Client: The target is an ABM domain-containing protein from Hymenochaetales.

Target sequence: MASTPDAFSNKVILVAQVSAKPGKGDDLQRYLTAIHKFSNSDGEPGCLTFRTSRSGDKFVVFEEYADKAAVAKHFEGEQFKAFVAAAPEIAEGGPTLAYYEEFTSA

Starting antibody Fv, numbered sequentially along each chain: VH: EVQLVESGGGLVQPGGSLRLSCAASGLTLSSLLMRWVRQAPGKGLEWVSLIFLQVLIKYADSVKGRFIISRHNSKNILYLQMNSLRAEDTAVYFCARWGGFSPESVWGQGTAVTVSA VL: DIQLTQSPSFLSASVGDRVTITCRASQGIGNVLAWYQQKPGRAPKLLIYAASKLLSGVPSRFSGSGSGTVFTLTISSLQPEDFATYYCQQYRDYPATFGQGTKLEIK

Here is the predicted structure of the unmutated complex.
Amino acid sequence: MASTPDAFSNKVILVAQVSAKPGKGDDLQRYLTAIHKFSNSDGEPGCLTFRTSRSGDKFVVFEEYADKAAVAKHFEGEQFKAFVAAAPEIAEGGPTLAYYEEFTSA
Amino acid sequence: EVQLVESGGGLVQPGGSLRLSCAASGLTLSSLLMRWVRQAPGKGLEWVSLIFLQVLIKYADSVKGRFIISRHNSKNILYLQMNSLRAEDTAVYFCARWGGFSPESVWGQGTAVTVSA
Amino acid sequence: DIQLTQSPSFLSASVGDRVTITCRASQGIGNVLAWYQQKPGRAPKLLIYAASKLLSGVPSRFSGSGSGTVFTLTISSLQPEDFATYYCQQYRDYPATFGQGTKLEIK
């Protein structure tokens, strides 16, 4: 996995992991749900996949973007900014982000 | 345990260049909001530049096109390349980590930049 | 950009006084506001985040309140070490802008 997509020339796959603070799992889920709703809408055409998952207080999000610029646009989104602003109160530490290039049969 | 240490400041003539460095210990830069903030003598804090989650880079209008934020992840260093320096760029420059995913605010001690003929 | 305006810009007070500093945002920012203390020649120090949450190690005489567009920092009984410049900062949006500062001096 890569810590940055700097060398990528095409689509960007992002696997994000975040943990909720004790008792804050439902709060964290609500923020991720708001991002999920927006990112899967016509409002974020550069987000090609946004799949959220939860196990206890741990969350994994599988994300796919058209290019690096689309990732930057996602981080400027209002719902994402709301999550970032709330994170000091609800998330355990920072997220873990891992970047991948997609490979295909072509 | 988390520390940020700036270096690279000094006296430079207008039109000159400097590269500031911010060495991080006790944290990694690759998953953080990192920024440069400056403070002119006797003035308030002014946001200069940020890099967020490795991808989002922003600059204050006053430095856009002249300053370049970058990082070296394996050395755990954040840089600010300052080109075409002007007298109004004279300030103490701080690197800082705050916001988003951590309530802790970590600031370096600052490095002084003086731009004069 | 979200502008923050502090009032007063300058405040003179005595040890033991109660002081209040106000920060007004140009648009609603919920509770997404921080307060910093800065002494001359030193880096800013975070005191409060989320409008009212004290960082560990910050004396309990400091308190914050407010939501939306108006926020206050209160020091209930000034101590000699509290004479400094205070800044509010919003972190709701990029760039995370600062207020212009409030210099608190001994009377």

Consultant: Every structure and change in binding here is computed, not measured.

Client: Would you keep heavy L56S or drop it?

Consultant: Drop it; predicted binding suffers. Heavy L56, in CDR-H2, rests against target E76. With serine, no reliable pose emerges, perhaps because it is too small to cover that surface.

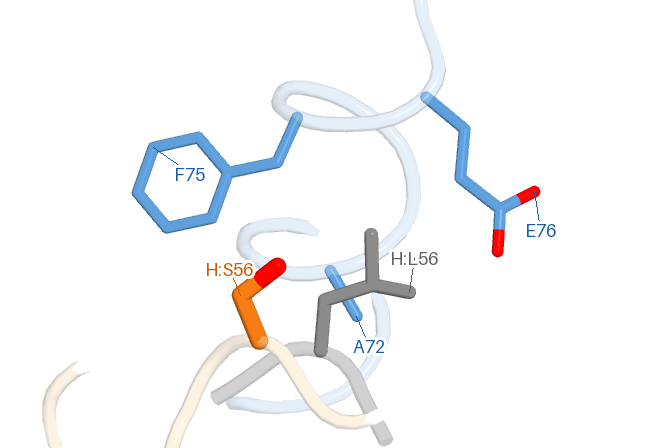
Heavy L56S overlaid on the earlier pose near target A72, F75 and E76, with the old side chain gray, the new orange and the target blue. Here and below, any dashes link polar atoms that lie close in one sampled model; the text counts only contacts that most of the models share.

Client: Is heavy S30R + light D93E an improvement?

Consultant: No, it's a big predicted step backward. Heavy S30 grazes target S3, while light D93 forms a salt bridge with target K81, near the like-charged E78. The variant has no dependable pose, and neither swap can be blamed individually.

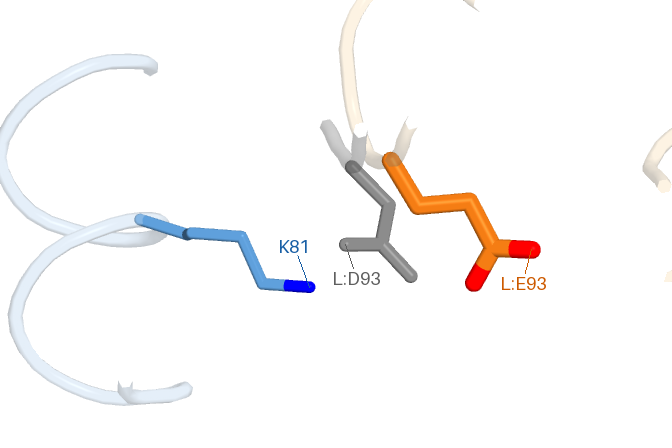
Light D93E beside target K81.

Client: Rate heavy F101N: helps, hurts, or neutral?

Consultant: It hurts, by prediction. This CDR-H3 ring lies against target F83, V84, A87, G94 and P95. Small, polar asparagine probably suits that greasy patch poorly, and the pose becomes uncertain.

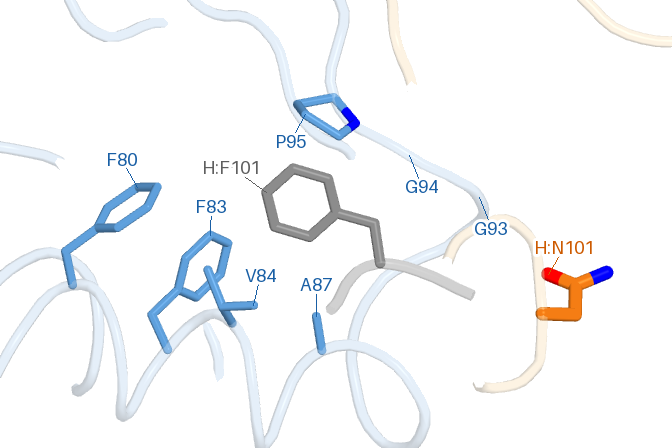
Heavy F101N overlaid on the earlier pose near target F83, V84 and P95.

Client: Keep or drop heavy F101Y + light Y49R?

Consultant: Drop it; modelled binding suffers badly. Heavy F101 gains a hydroxyl, and light Y49, a framework ring against target P88, becomes charged. Either could disrupt nonpolar packing, but no trustworthy pose shows which.

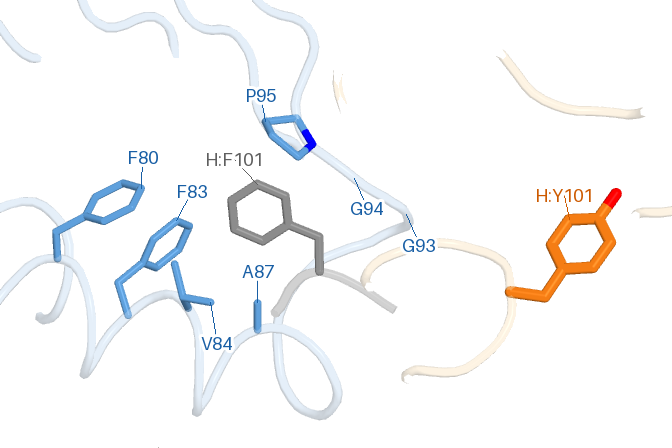
Heavy F101Y overlaid on the earlier pose near target F83, V84 and P95.

Client: Does heavy F52L improve on the current lead?

Consultant: Yes, it's a predicted improvement and becomes the current lead. Phenylalanine contacts target F80 and V84; leucine only brushes F75 and F80, while heavy V55 gains target Y99. The smaller side chain may let CDR-H2 settle better.

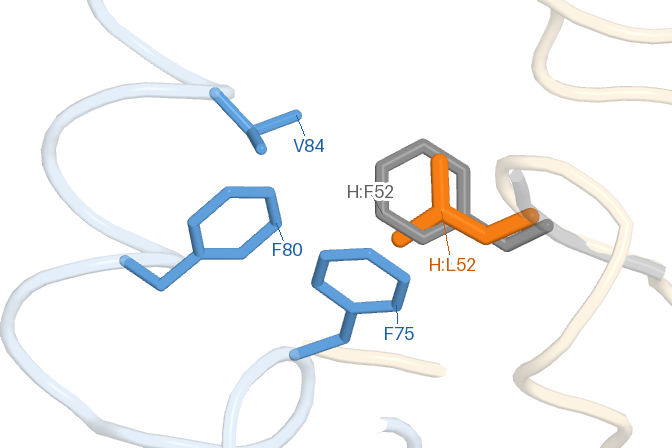
Heavy F52L with target F75, F80 and V84.

Client: How do you rate heavy L56T?

Consultant: It hurts predicted binding severely. In the current lead, leucine touches target F75 and E76. Threonine, like serine, leaves the pose unresolved, suggesting that short polar side chains fit poorly here.

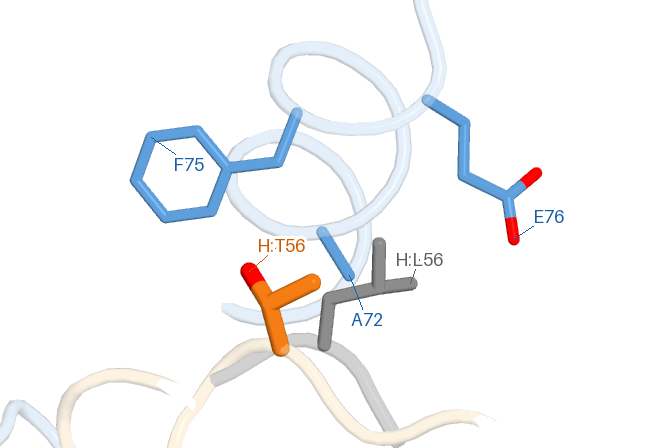
Heavy L56T overlaid on the earlier pose near target A72, F75 and E76.

Client: Would you keep heavy L56F?

Consultant: Drop it; computed binding falls sharply. The ring retains target F75 and E76, but heavy L53 loses target F80, and heavy V55 loses target V71 and A72. In this setting, it may displace its neighbors.

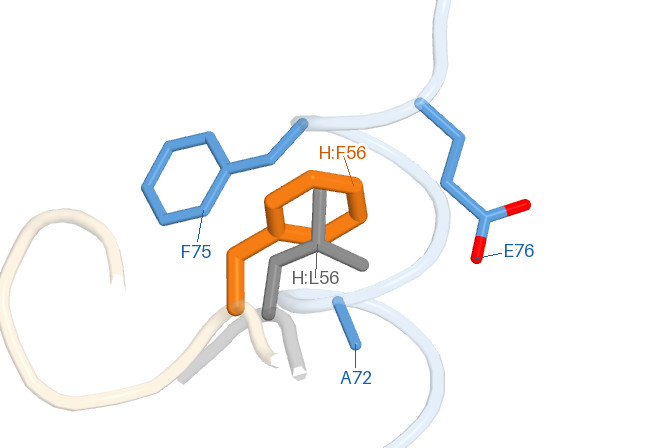
Heavy L56F with target A72, F75 and E76.

Client: Is light Y94E an improvement?

Consultant: No, the prediction is far worse. This CDR-L3 tyrosine hydrogen-bonds to the backbone of target F75 and leans on K81. Glutamate might pair with that lysine, but lacks the ring and hydroxyl, and no convincing pose appears.

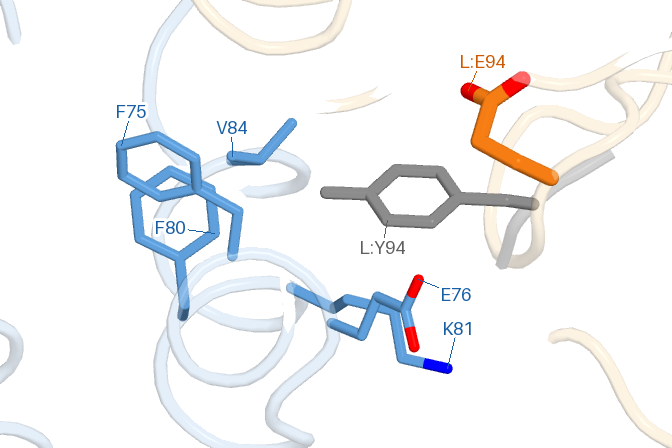
Light Y94E with target F75, E76 and K81.

Client: Does light P95E + light A96W help or hurt?

Consultant: It helps predicted binding, so both swaps join the current lead. Neither CDR-L3 position steadily touches the target, before or after. Elsewhere, light Y94 gains target V84 and light K53 forms a salt bridge with target E89, while light D93 loses its packing against target K81. Loop reshaping is plausible, but I can't separate the swaps.

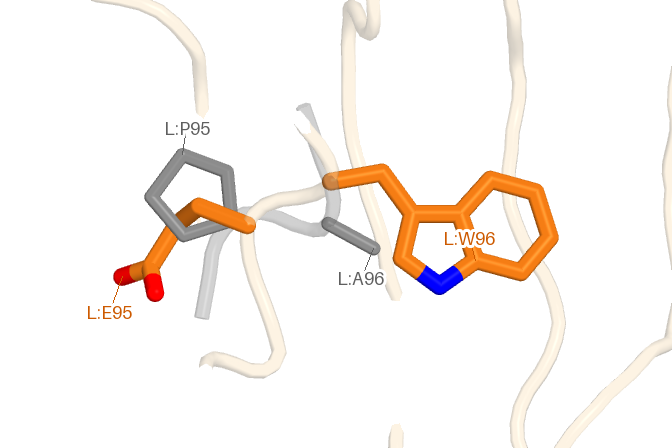
Light P95E + light A96W, with no target residue close enough to draw.

Client: Keep or drop heavy L53I?

Consultant: Either way; predicted binding hardly shifts, so leucine stays. Isoleucine retains target F75 and L97 but loses F80 and the backbone hydrogen bond to Y99. The light K53 salt bridge also goes. A new backbone hydrogen bond between heavy F101 and target G94 may compensate.

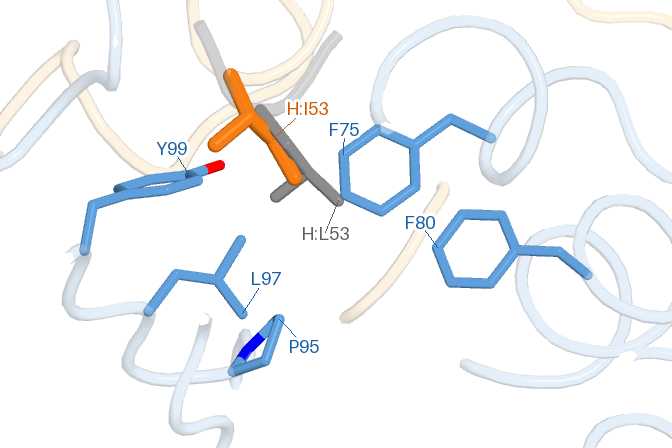
Heavy L53I with target F75, F80, L97 and Y99.

Client: Is heavy S31F + heavy K58L an improvement?

Consultant: No, it's a large modelled setback, and the antibody docks differently. Heavy S31 only skims target P95, whereas phenylalanine meets T4, P5 and F75. Heavy position 58 trades its salt bridge with target E76 for contact with P88. Added bulk, lost charge or both could be responsible.

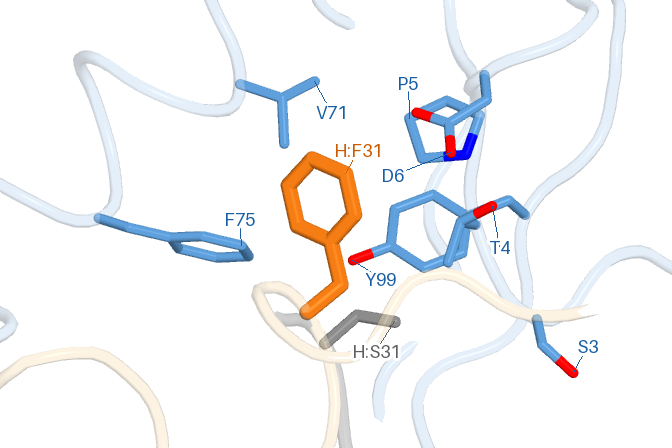
Heavy S31F near target T4, P5 and F75, with the old binder overlaid on the new pose.

Client: Rate heavy L53E.

Consultant: It helps, according to the prediction, and gives us a new current lead. Glutamate keeps target F75 and L97, gives up F80, and both contacts and hydrogen-bonds to Y99, where leucine bonds through backbone. Its carbon stem may preserve packing while its tip supplies a polar partner. Heavy F101 also trades target F83 for F80, and heavy P103 gains target G93, while heavy Q54 loses target T4 and heavy L56 loses target F75.

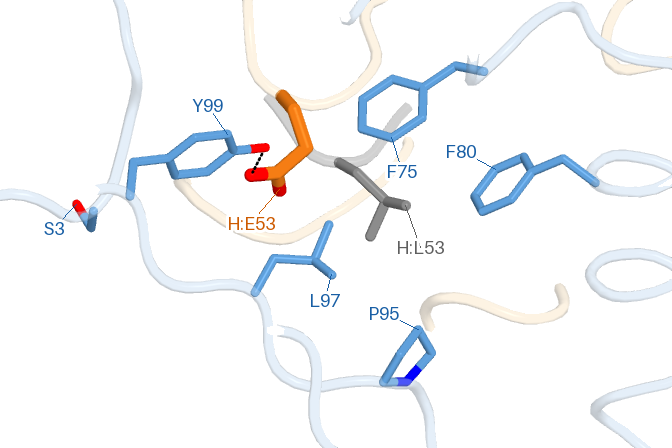
Heavy L53E with target F75, F80, L97 and Y99.

Client: Would you keep light Y91N?

Consultant: Drop it; expected binding weakens. The CDR-L3 tyrosine covers target A85, which asparagine scarcely reaches. Heavy P103 also loses target G93, and a new contact between light K53 and target E89 apparently cannot make up the difference.

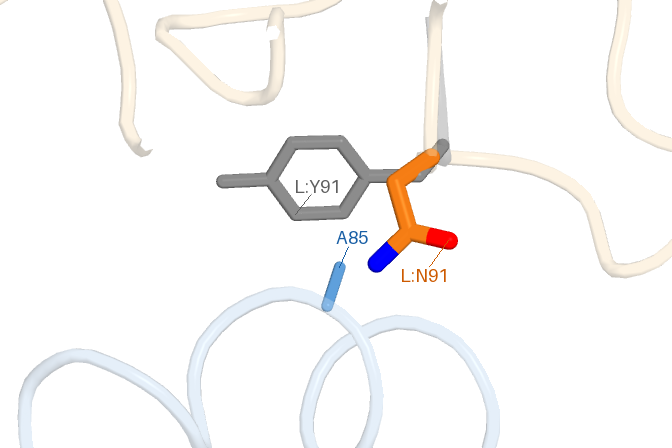
Light Y91N beside target A85.

Client: Does heavy Q54G beat the current lead?

Consultant: No, it's predicted to be on par, so glutamine stays. It rests against target D6, which glycine just grazes, suggesting this CDR-H2 contact contributes little.

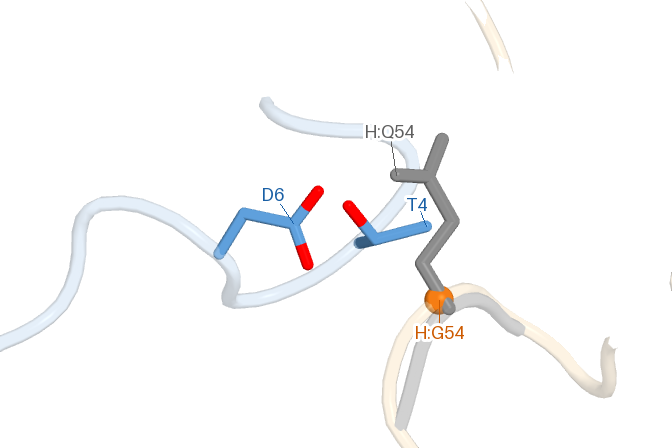
Heavy Q54G with target T4 and D6.

Client: Is heavy L56Y helpful, harmful or neutral?

Consultant: Neutral in the predictions; leucine stays. Tyrosine adds target A72 and F75 to leucine's E76 contact, without benefit. So a ring can fit here. The contacts don't settle why phenylalanine fares so much worse, and that swap sits in a different lead.

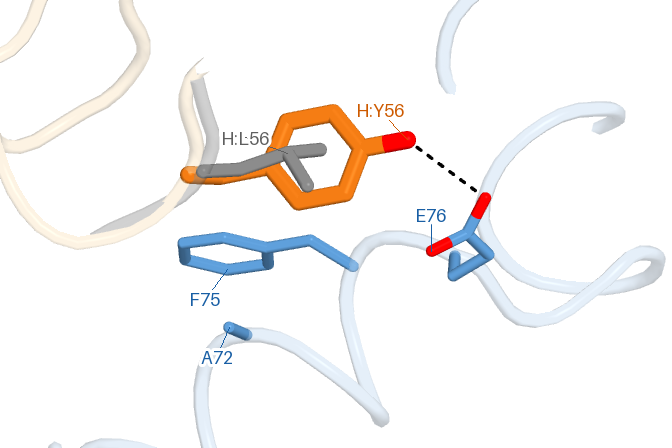
Heavy L56Y with target A72, F75 and E76.

Client: Keep or drop light A50K?

Consultant: Drop it; predicted binding suffers greatly. This CDR-L2 alanine sits against target E89. Lysine adds a salt bridge there, and heavy F101 gains contacts with target F83 and G94, but light N31 loses its hydrogen bond to E89. Crowding is possible, though the contacts don't explain so large a drop.

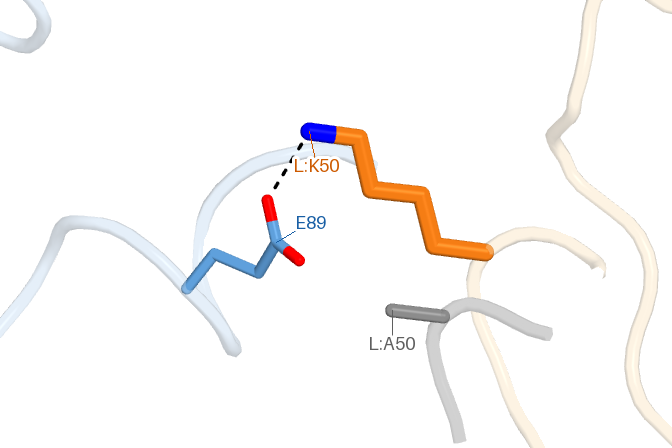
Light A50K beside target E89.

Client: Which design comes out best overall?

Consultant: The one carrying heavy F52L + heavy L53E + light P95E + light A96W. Its predicted binding is far better than the starting design's, and its modelled interface is confident.

Final sequence: VH: EVQLVESGGGLVQPGGSLRLSCAASGLTLSSLLMRWVRQAPGKGLEWVSLILEQVLIKYADSVKGRFIISRHNSKNILYLQMNSLRAEDTAVYFCARWGGFSPESVWGQGTAVTVSA VL: DIQLTQSPSFLSASVGDRVTITCRASQGIGNVLAWYQQKPGRAPKLLIYAASKLLSGVPSRFSGSGSGTVFTLTISSLQPEDFATYYCQQYRDYEWTFGQGTKLEIK

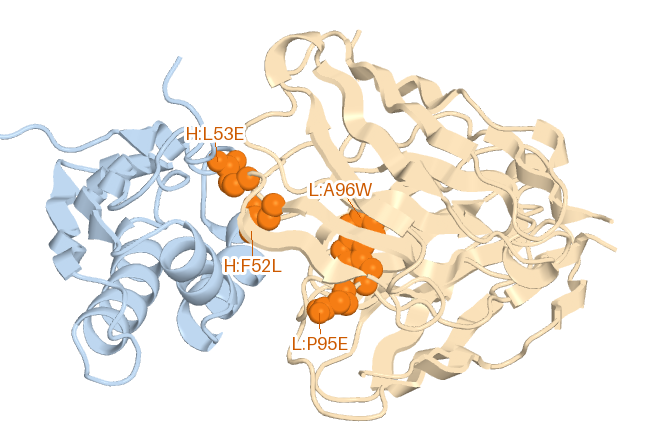
The final complex, with the target pale blue, the binder pale orange and side chains that differ from the start as orange spheres.

Client: What does this target want from a binder?

Consultant: The predictions favor nonpolar cover over its helical face, supported by well-placed polar contacts. That means rings at heavy 101 against target F80, V84 and P95, at light 91 against target A85, and at light 94, where tyrosine also bonds to the backbone of target F75.

In CDR-H2, they favor leucine over phenylalanine at 52, glutamate at 53 toward target Y99, and leucine or tyrosine at 56 beside target E76, while 54 tolerates glycine. Heavy V55 and the heavy K58 salt bridge with target E76 persist, though neither is tested alone. Behind the interface, light E95 and W96 are favored as a pair.

They argue against short polar replacements at heavy 56, heavy 101 and light 91, glutamate at light 94, and lysine in place of the small alanine at light 50. Extra contacts, even a salt bridge, don't guarantee better predicted binding.